# Sequence variants of a minibinder against a Sphingomonadales response regulator

The target was a response regulator from Sphingomonadales.

Target sequence: MGRIIYAEDDEIVAQVVIDALMKAGHAVGWLPDGEEALRAMQFRAPDLAILDQMMPSMNGGLVMREMRVTPSLVSVPILMLTAIDAQESEKIAFFEGADDYMTKPFDADELVFRAEELMMQKMRRAHPQTLNR

Starting binder sequence: MLERLREAAEAFAESVLEDAPDEELEEGLDFFEELHRRAVERGYPRSVVIYLAALAARAEVLIERRRRRR

Predicted complex (target, then binder):
């Protein structure tokens, strides 16, 4: 269904999310930090990036910034995972280029739903009104 | 479960490499092996190390199967 890069350093959370994404029919690449996640996306662009905002070497915000200046990755939808209040995080994330976010703790099934929605929304938004540069 | 992680790694490696020419398979293997090696060096949790090792192992299998089926 979709190729997803998932950057998460918490192995317990990651195993739950990976299992849910696999059951939904997605191929998920799990990487434990932002630097490795970015390298993987540069090697082969995914259909979606799910990024934990807080990671040791390169946080999700920095990964997102790099994606937005990389031509092959500039249009890849980004779901940010954050510990900050949803409404304020949503405003900050959109300013920094995220397409959606979820606060921790989250339900893995809801994450799958949001991930699929983002991949579908990218197609719909690009179709009717996107200004291609 | 570690078996779920191996399944996920296999599916991902296949999704990345399924349409790749032989050159890109080797590049993919080298890349996945580097990810695994760096994870070991950095002392990441065992499940991360196992996942990345499974990624590289699957890429190696795909390369060998392509060469041998010829």
């Amino acid at each position: 269904m979709g190729r997803i890069i998932y950057a998460e350093d918490d192995e317990i959370v990651a195993q739950v999310v990976i299992d849910a994404l696999m059951k939904a029919g997605h191929a998920v690449g799990w990487l434990p930090d932002g630097e490795e996640a970015l390298r993987a996306m540069q090697f082969r662009a995914p259909d979606l990036a799910i990024l934990d905002q807080m990671m040791p070497s390169m946080n999700g915000g920095l990964v997102m910034r790099e994606m937005r200046v990389t031509p092959s990755l500039v249009s890849v939808p980004i779901l940010m995972l954050t510990a900050i209040d949803a409404q304020e995080s949503e405003k900050i994330a959109f300013f920094e280029g995220a397409d959606d976010y979820m606060t921790k703790p989250f339900d893995a099934d809801e994450l799958v739903f949001r991930a699929e929605e983002l991949m579908m929304q990218k197609m719909r938004r690009a179709h009717p009104q996107t200004l291609n540069r | 479960m570690l078996e779920r992680l191996r399944e996920a790694a296999e599916a991902f490696a296949e999704s990345v490499l399924e349409d790749a020419p032989d050159e890109e398979l080797e590049e993919g293997l080298d890349f996945f092996e580097e990810l695994h090696r760096r994870a070991v060096e950095r002392g990441y949790p065992r499940s991360v190390v196992i996942y990345l090792a499974a990624l590289a192992a699957r890429a190696e299998v795909l390369i060998e199967r392509r060469r041998r089926r010829r």

All structures and binding effects described here were predicted by computation rather than measured.

## Variant 1

The binder change Leu52→Met was favored by the calculation. In helix 3, leucine had only grazed target Trp30 and Leu31, whereas the longer, flexible methionine settled against target Leu31 and Pro32, probably filling this nonpolar patch better. The variant became the baseline, the best design so far and the reference for further changes.

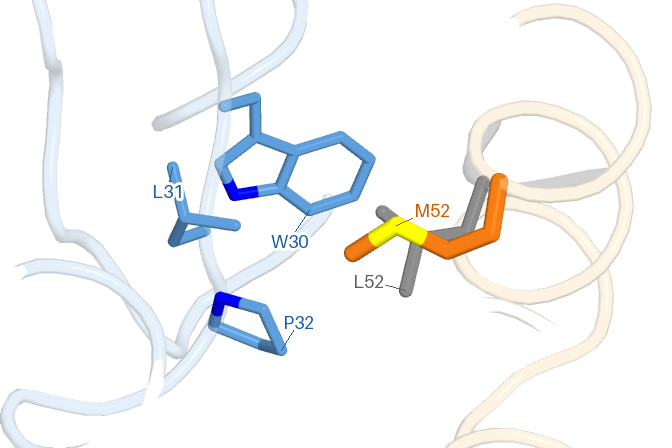
Leu52→Met beside target Trp30, Leu31 and Pro32, with the old side chain gray, the new one orange and target residues blue. These views use one predicted model apiece and draw its polar contacts as dashes; the description keeps to bonds found in a majority of the models.

## Variant 2

With Phe12→Ile + Glu34→Asp, predicted affinity fell, and neither change was kept. In helix 1, isoleucine still covered target Arg3, Val28 and Gly29, but exchanged Ile5 for Ala27. Binder Asp34 preserved the salt bridge from helix 2 to target Arg39, making altered packing at position 12 the likelier cause.

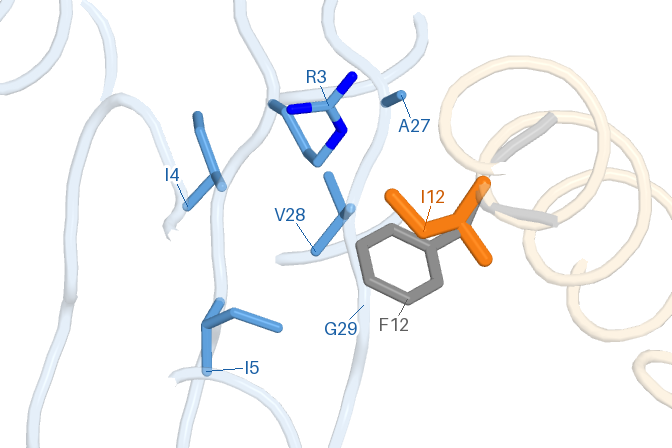
Phe12→Ile near target Arg3, Ile5, Ala27 and Val28.

## Variant 3

Ser15→Glu + Val16→Gln produced a large predicted loss and was discarded. In helix 1, Ser15 had formed a backbone hydrogen bond with target Arg3, while Val16 had formed one with target Arg44 and rested against Phe43 and Arg44. The longer polar side chains may have fitted poorly, but no reliable binding arrangement emerged to explain the result.

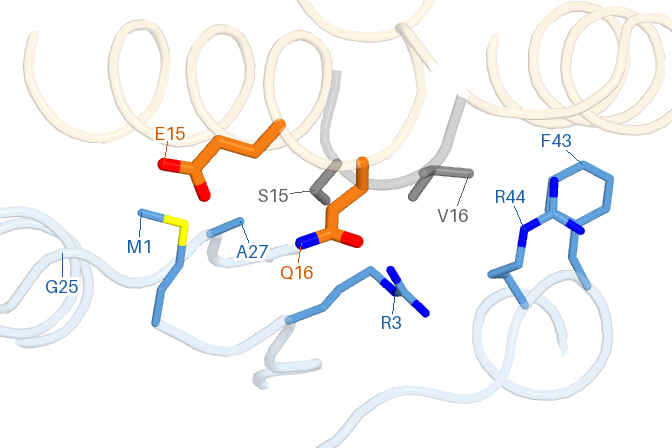
Ser15→Glu + Val16→Gln laid onto the earlier pose, near target Arg3, Phe43 and Arg44.

## Variant 4

Phe12→Glu + Arg38→Ala left predicted affinity about the same, so the baseline stood. Binder Glu12 lost contact with target Ile5 but formed a salt bridge to Arg3. In helix 2, alanine gave up the bridges to target Glu35 and Glu36 while removing a positive charge near target Arg39. These effects may have offset one another.

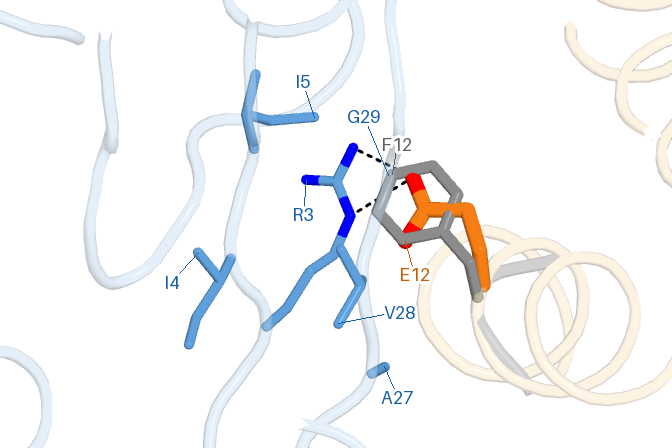
Phe12→Glu beside target Arg3, Ile5, Val28 and Gly29.

## Variant 5

Ala11→Val + Tyr51→Phe was expected to help, and both changes entered the baseline. Valine in helix 1 made fuller contact with target Ala27. In helix 3, phenylalanine gave up tyrosine's hydrogen bonds to the backbone of target Val28 and Trp30 and lay against Gly29 and Trp30. Better nonpolar packing along this strand plausibly outweighed the lost bonds, although neither change was tested alone.

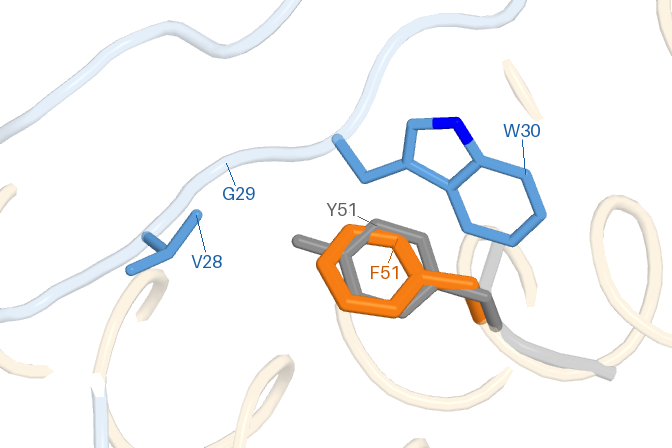
Tyr51→Phe beside target Val28, Gly29 and Trp30.

## Variant 6

Leu5→Glu + Glu34→Arg was strongly disfavored by the calculation and was dropped. Leucine in helix 1 had rested on target Gln15 and Trp30; glutamate hydrogen-bonded to Gln15 but lost the tryptophan. Binder Arg34 found no lasting partner, whereas glutamate had brushed target Arg39. Lost hydrophobic packing and a less complementary charge could both have contributed.

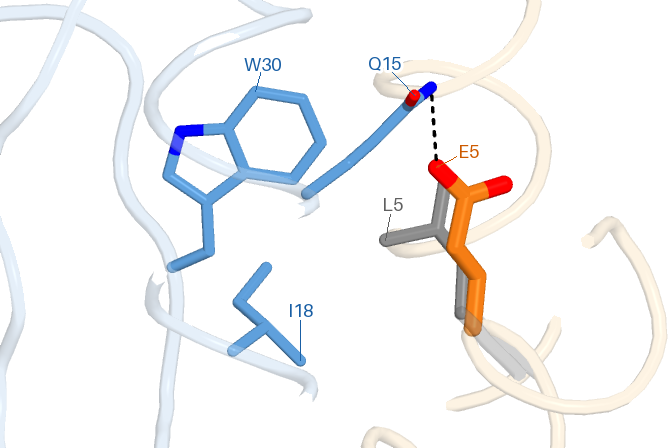
Leu5→Glu near target Gln15, Ile18 and Trp30.

## Variant 7

Glu27→Asp made no appreciable difference to predicted binding and was not adopted. Both acids at this helix 2 position only skimmed target Phe43, so shortening the side chain presumably cost little.

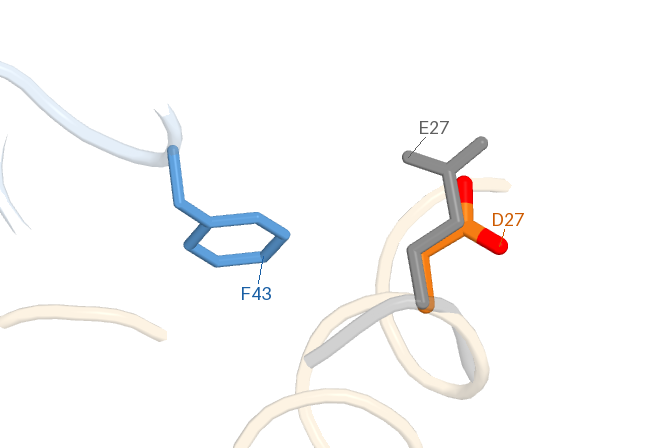
Glu27→Asp beside target Phe43.

## Variant 8

The calculation was essentially indifferent to Ala20→Ser, and the baseline remained. Alanine in this binder loop had no persistent target contact, and serine made only a glancing one with target Arg44, apparently too little to matter.

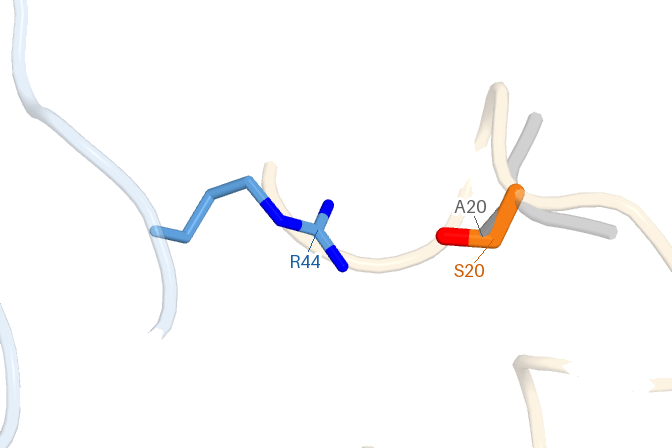
Ala20→Ser near target Arg44.

## Variant 9

Glu7→Asp + Val16→Asn was expected to hurt and was set aside. In helix 1, the shorter aspartate largely withdrew from target Met22. Binder Asn16 kept valine's packing and backbone hydrogen bond with target Arg44, but binder Phe12 lost contact with target Arg3. Reduced packing at either site might explain the outcome.

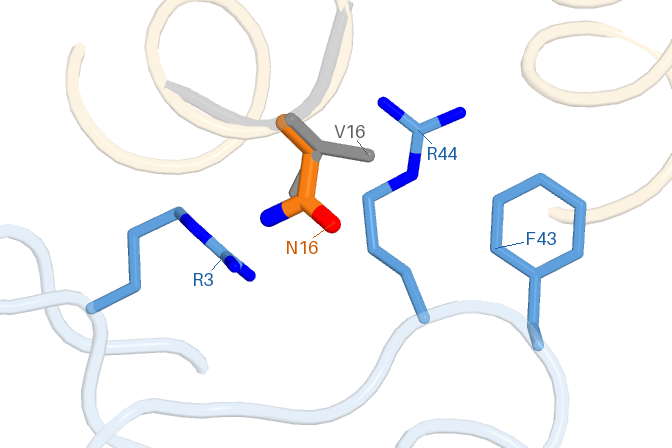
Val16→Asn near target Arg3, Phe43 and Arg44.

## Variant 10

Predicted affinity fell sharply with Arg42→Lys + Phe51→Glu, which was rejected. Arg42 in binder helix 2 had formed salt bridges to target Glu35 and Glu36, and binder Phe51 had covered target Gly29 and Trp30. The variant could not be placed with confidence. Because lysine conserved the charge, putting a carboxylate on that nonpolar surface seemed the more probable cause.

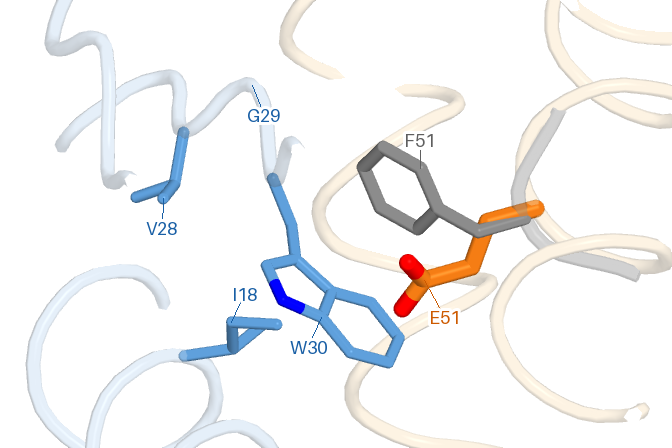
Phe51→Glu laid onto the earlier pose, near target Ile18, Gly29 and Trp30.

## Variant 11

Leu5→Phe + Arg42→Tyr gave a predicted loss, leaving the baseline in place. Binder Phe5 kept leucine's contacts and also reached target Ile18. Binder Tyr42, however, replaced the salt bridges to target Glu35 and Glu36 with a marginal contact to Glu36, suggesting that this acidic patch was better served by a positive charge.

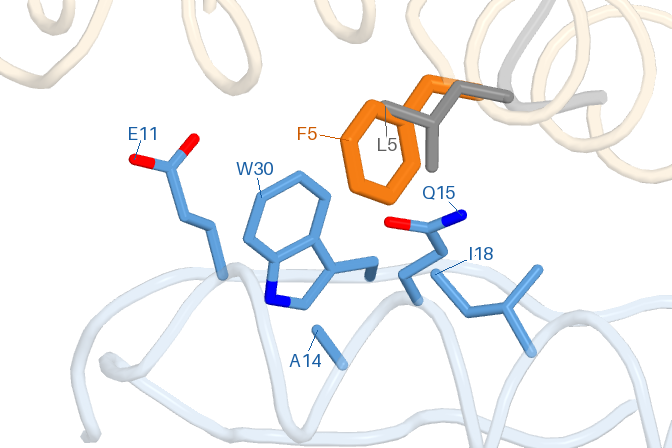
Leu5→Phe beside target Gln15, Ile18 and Trp30.

## Variant 12

Leu5→Phe + Phe12→Leu was expected to hurt considerably and was not retained. Binder Phe12 had spanned target Arg3, Ile5, Ala27, Val28 and Gly29, a strand surface that leucine may cover less well. Without a dependable model of the complex, a contribution from binder Phe5 could not be excluded.

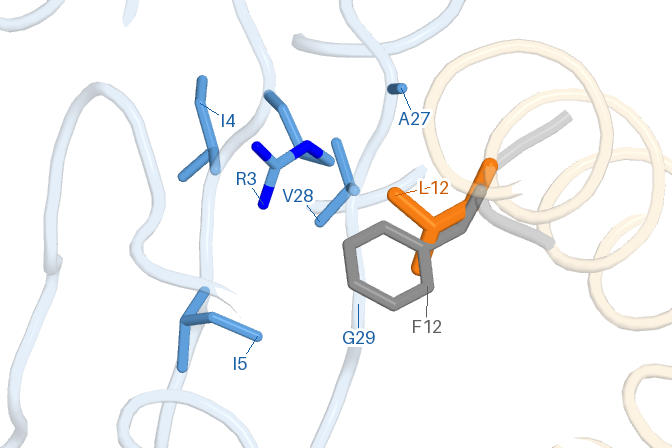
Phe12→Leu laid onto the earlier pose, near target Arg3, Ile5 and Val28.

## Variant 13

Phe12→Met alone caused a large predicted loss, so phenylalanine stayed. The binder's placement became uncertain, leaving methionine's contacts unknown. A flexible, uncharged side chain may have offered neither the ring's broad packing across the target strands nor the compensating salt bridge to target Arg3 that glutamate had made.

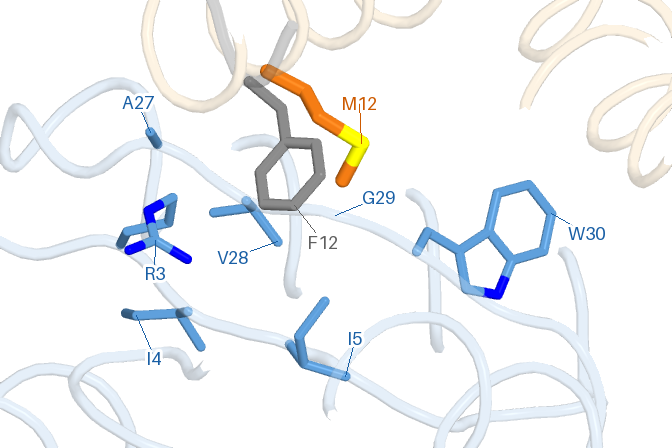
Phe12→Met laid onto the earlier pose, near target Arg3, Ile5 and Gly29.

## Variant 14

Predicted affinity rose with Ala20→Ser + Gly28→Val, and both changes were carried forward. In helix 2, valine supplied a nonpolar side chain against target Phe43, which glycine had scarcely reached. Binder Ser20 now hydrogen-bonded to target Arg44. Since serine alone had been neutral, valine probably drove the improvement, either directly or by also enabling that bond.

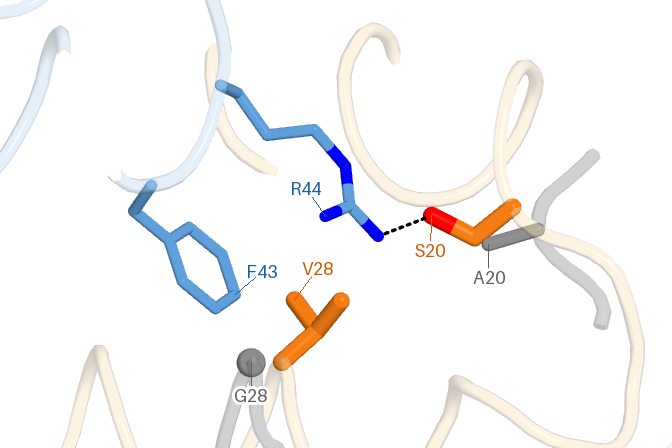
Ala20→Ser + Gly28→Val beside target Phe43 and Arg44.

## Variant 15

Asp19→Glu + Glu27→Asp was roughly neutral in the calculation and was not kept. Either acid at position 19, in helix 1, formed a salt bridge to target Arg3, suggesting that charge mattered more than length. Binder Asp27 made less contact with target Phe43, while binder Val16 regained its backbone hydrogen bond to target Arg44.

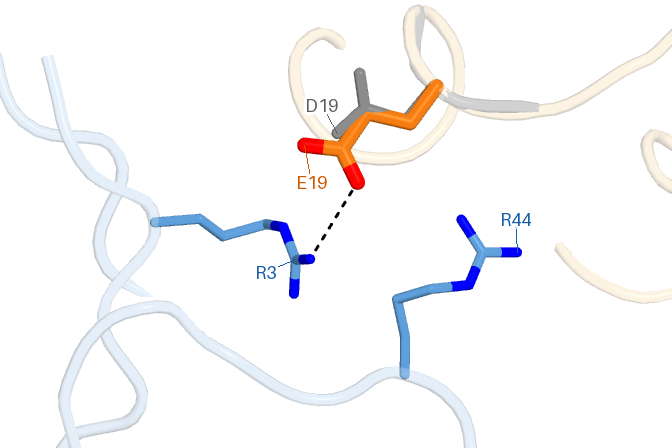
Asp19→Glu near target Arg3 and Arg44.

## Variant 16

The calculation strongly disfavored Val16→Lys, and the baseline stood. Valine had sat lightly against target Arg3 and Arg44. With lysine the binder shifted, bringing that side chain onto target Met1 and Gly25 and separating binder Glu7 and Val11 from target Met22 and Ala27, respectively. A long, positive side chain probably fitted poorly beside the arginines.

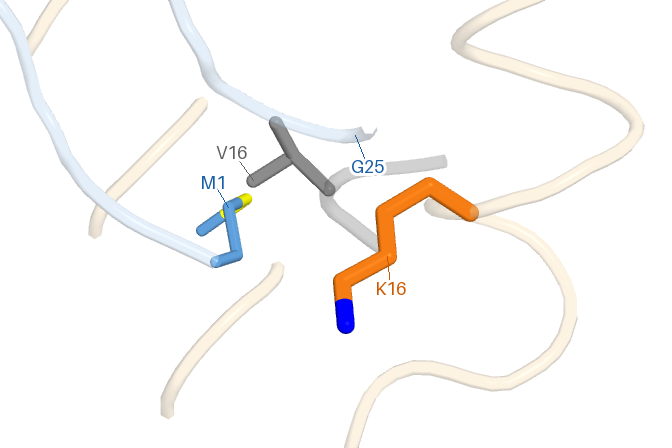
Val16→Lys near target Met1 and Gly25, with the old binder laid onto the new pose.

## Variant 17

Leu25→Glu + Tyr44→Gln yielded a predicted gain and became the baseline. Position 25 in helix 2 had no stable target contact before or after. In the loop preceding helix 3, Gln44 stayed against target Pro32 but lost tyrosine's contact with Glu36 and hydrogen bond to Asp33. Elsewhere, binder Val16 recovered its backbone hydrogen bond to target Arg44, and binder Leu35 its packing against target Leu31. Both had also returned in the neutral variant 15, so the contacts did not readily explain this result.

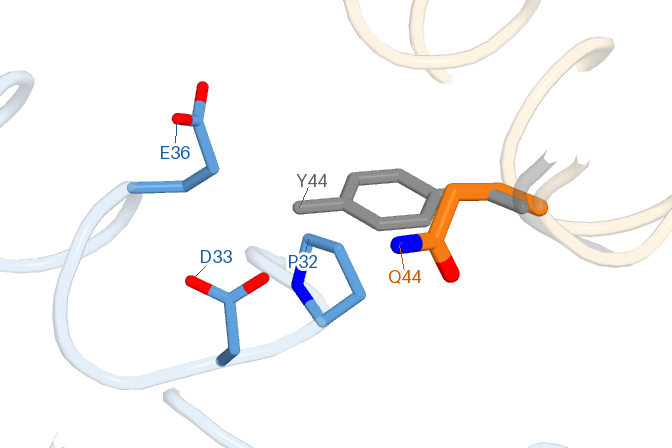
Tyr44→Gln beside target Pro32, Asp33 and Glu36.

## Final design and target preferences

Variant 17 was the best design overall, with a large predicted gain over the start. It carried Ala11→Val + Ala20→Ser + Leu25→Glu + Gly28→Val + Tyr44→Gln + Tyr51→Phe + Leu52→Met, and its interface was modelled with confidence.

Final binder sequence: MLERLREAAEVFAESVLEDSPDEEEEEVLDFFEELHRRAVERGQPRSVVIFMAALAARAEVLIERRRRRR

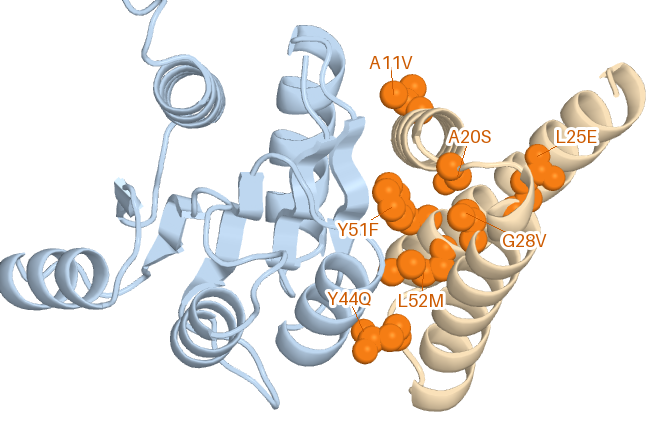
The final complex, with the target pale blue, the binder pale orange and side chains that differ from the start as orange spheres.

The predictions favored nonpolar coverage of the target from Ala27 to Pro32, supplied by binder Leu5, Val11, Phe12, Leu35, Val48, Phe51 and Met52, and of target Phe43, supplied by binder Val28 and Phe31. Around these patches, the favored design held complementary charges: binder Asp19, Glu24 and Glu34 faced target Arg3, Arg44 and Arg39, respectively, binder Arg4 faced target Asp19, and binder Arg38 and Arg42 faced target Glu35 and Glu36. Binder positions 19 and 27 tolerated either acid.

The calculation argued most directly against methionine at binder position 12 and lysine at 16, preferring an aromatic ring at the former and compact valine at the latter. Paired changes suggested, less firmly, avoiding leucine or isoleucine at 12, amide side chains at 16, acids at 5 or 51 beside target Trp30, and loss of the positive charge at 42.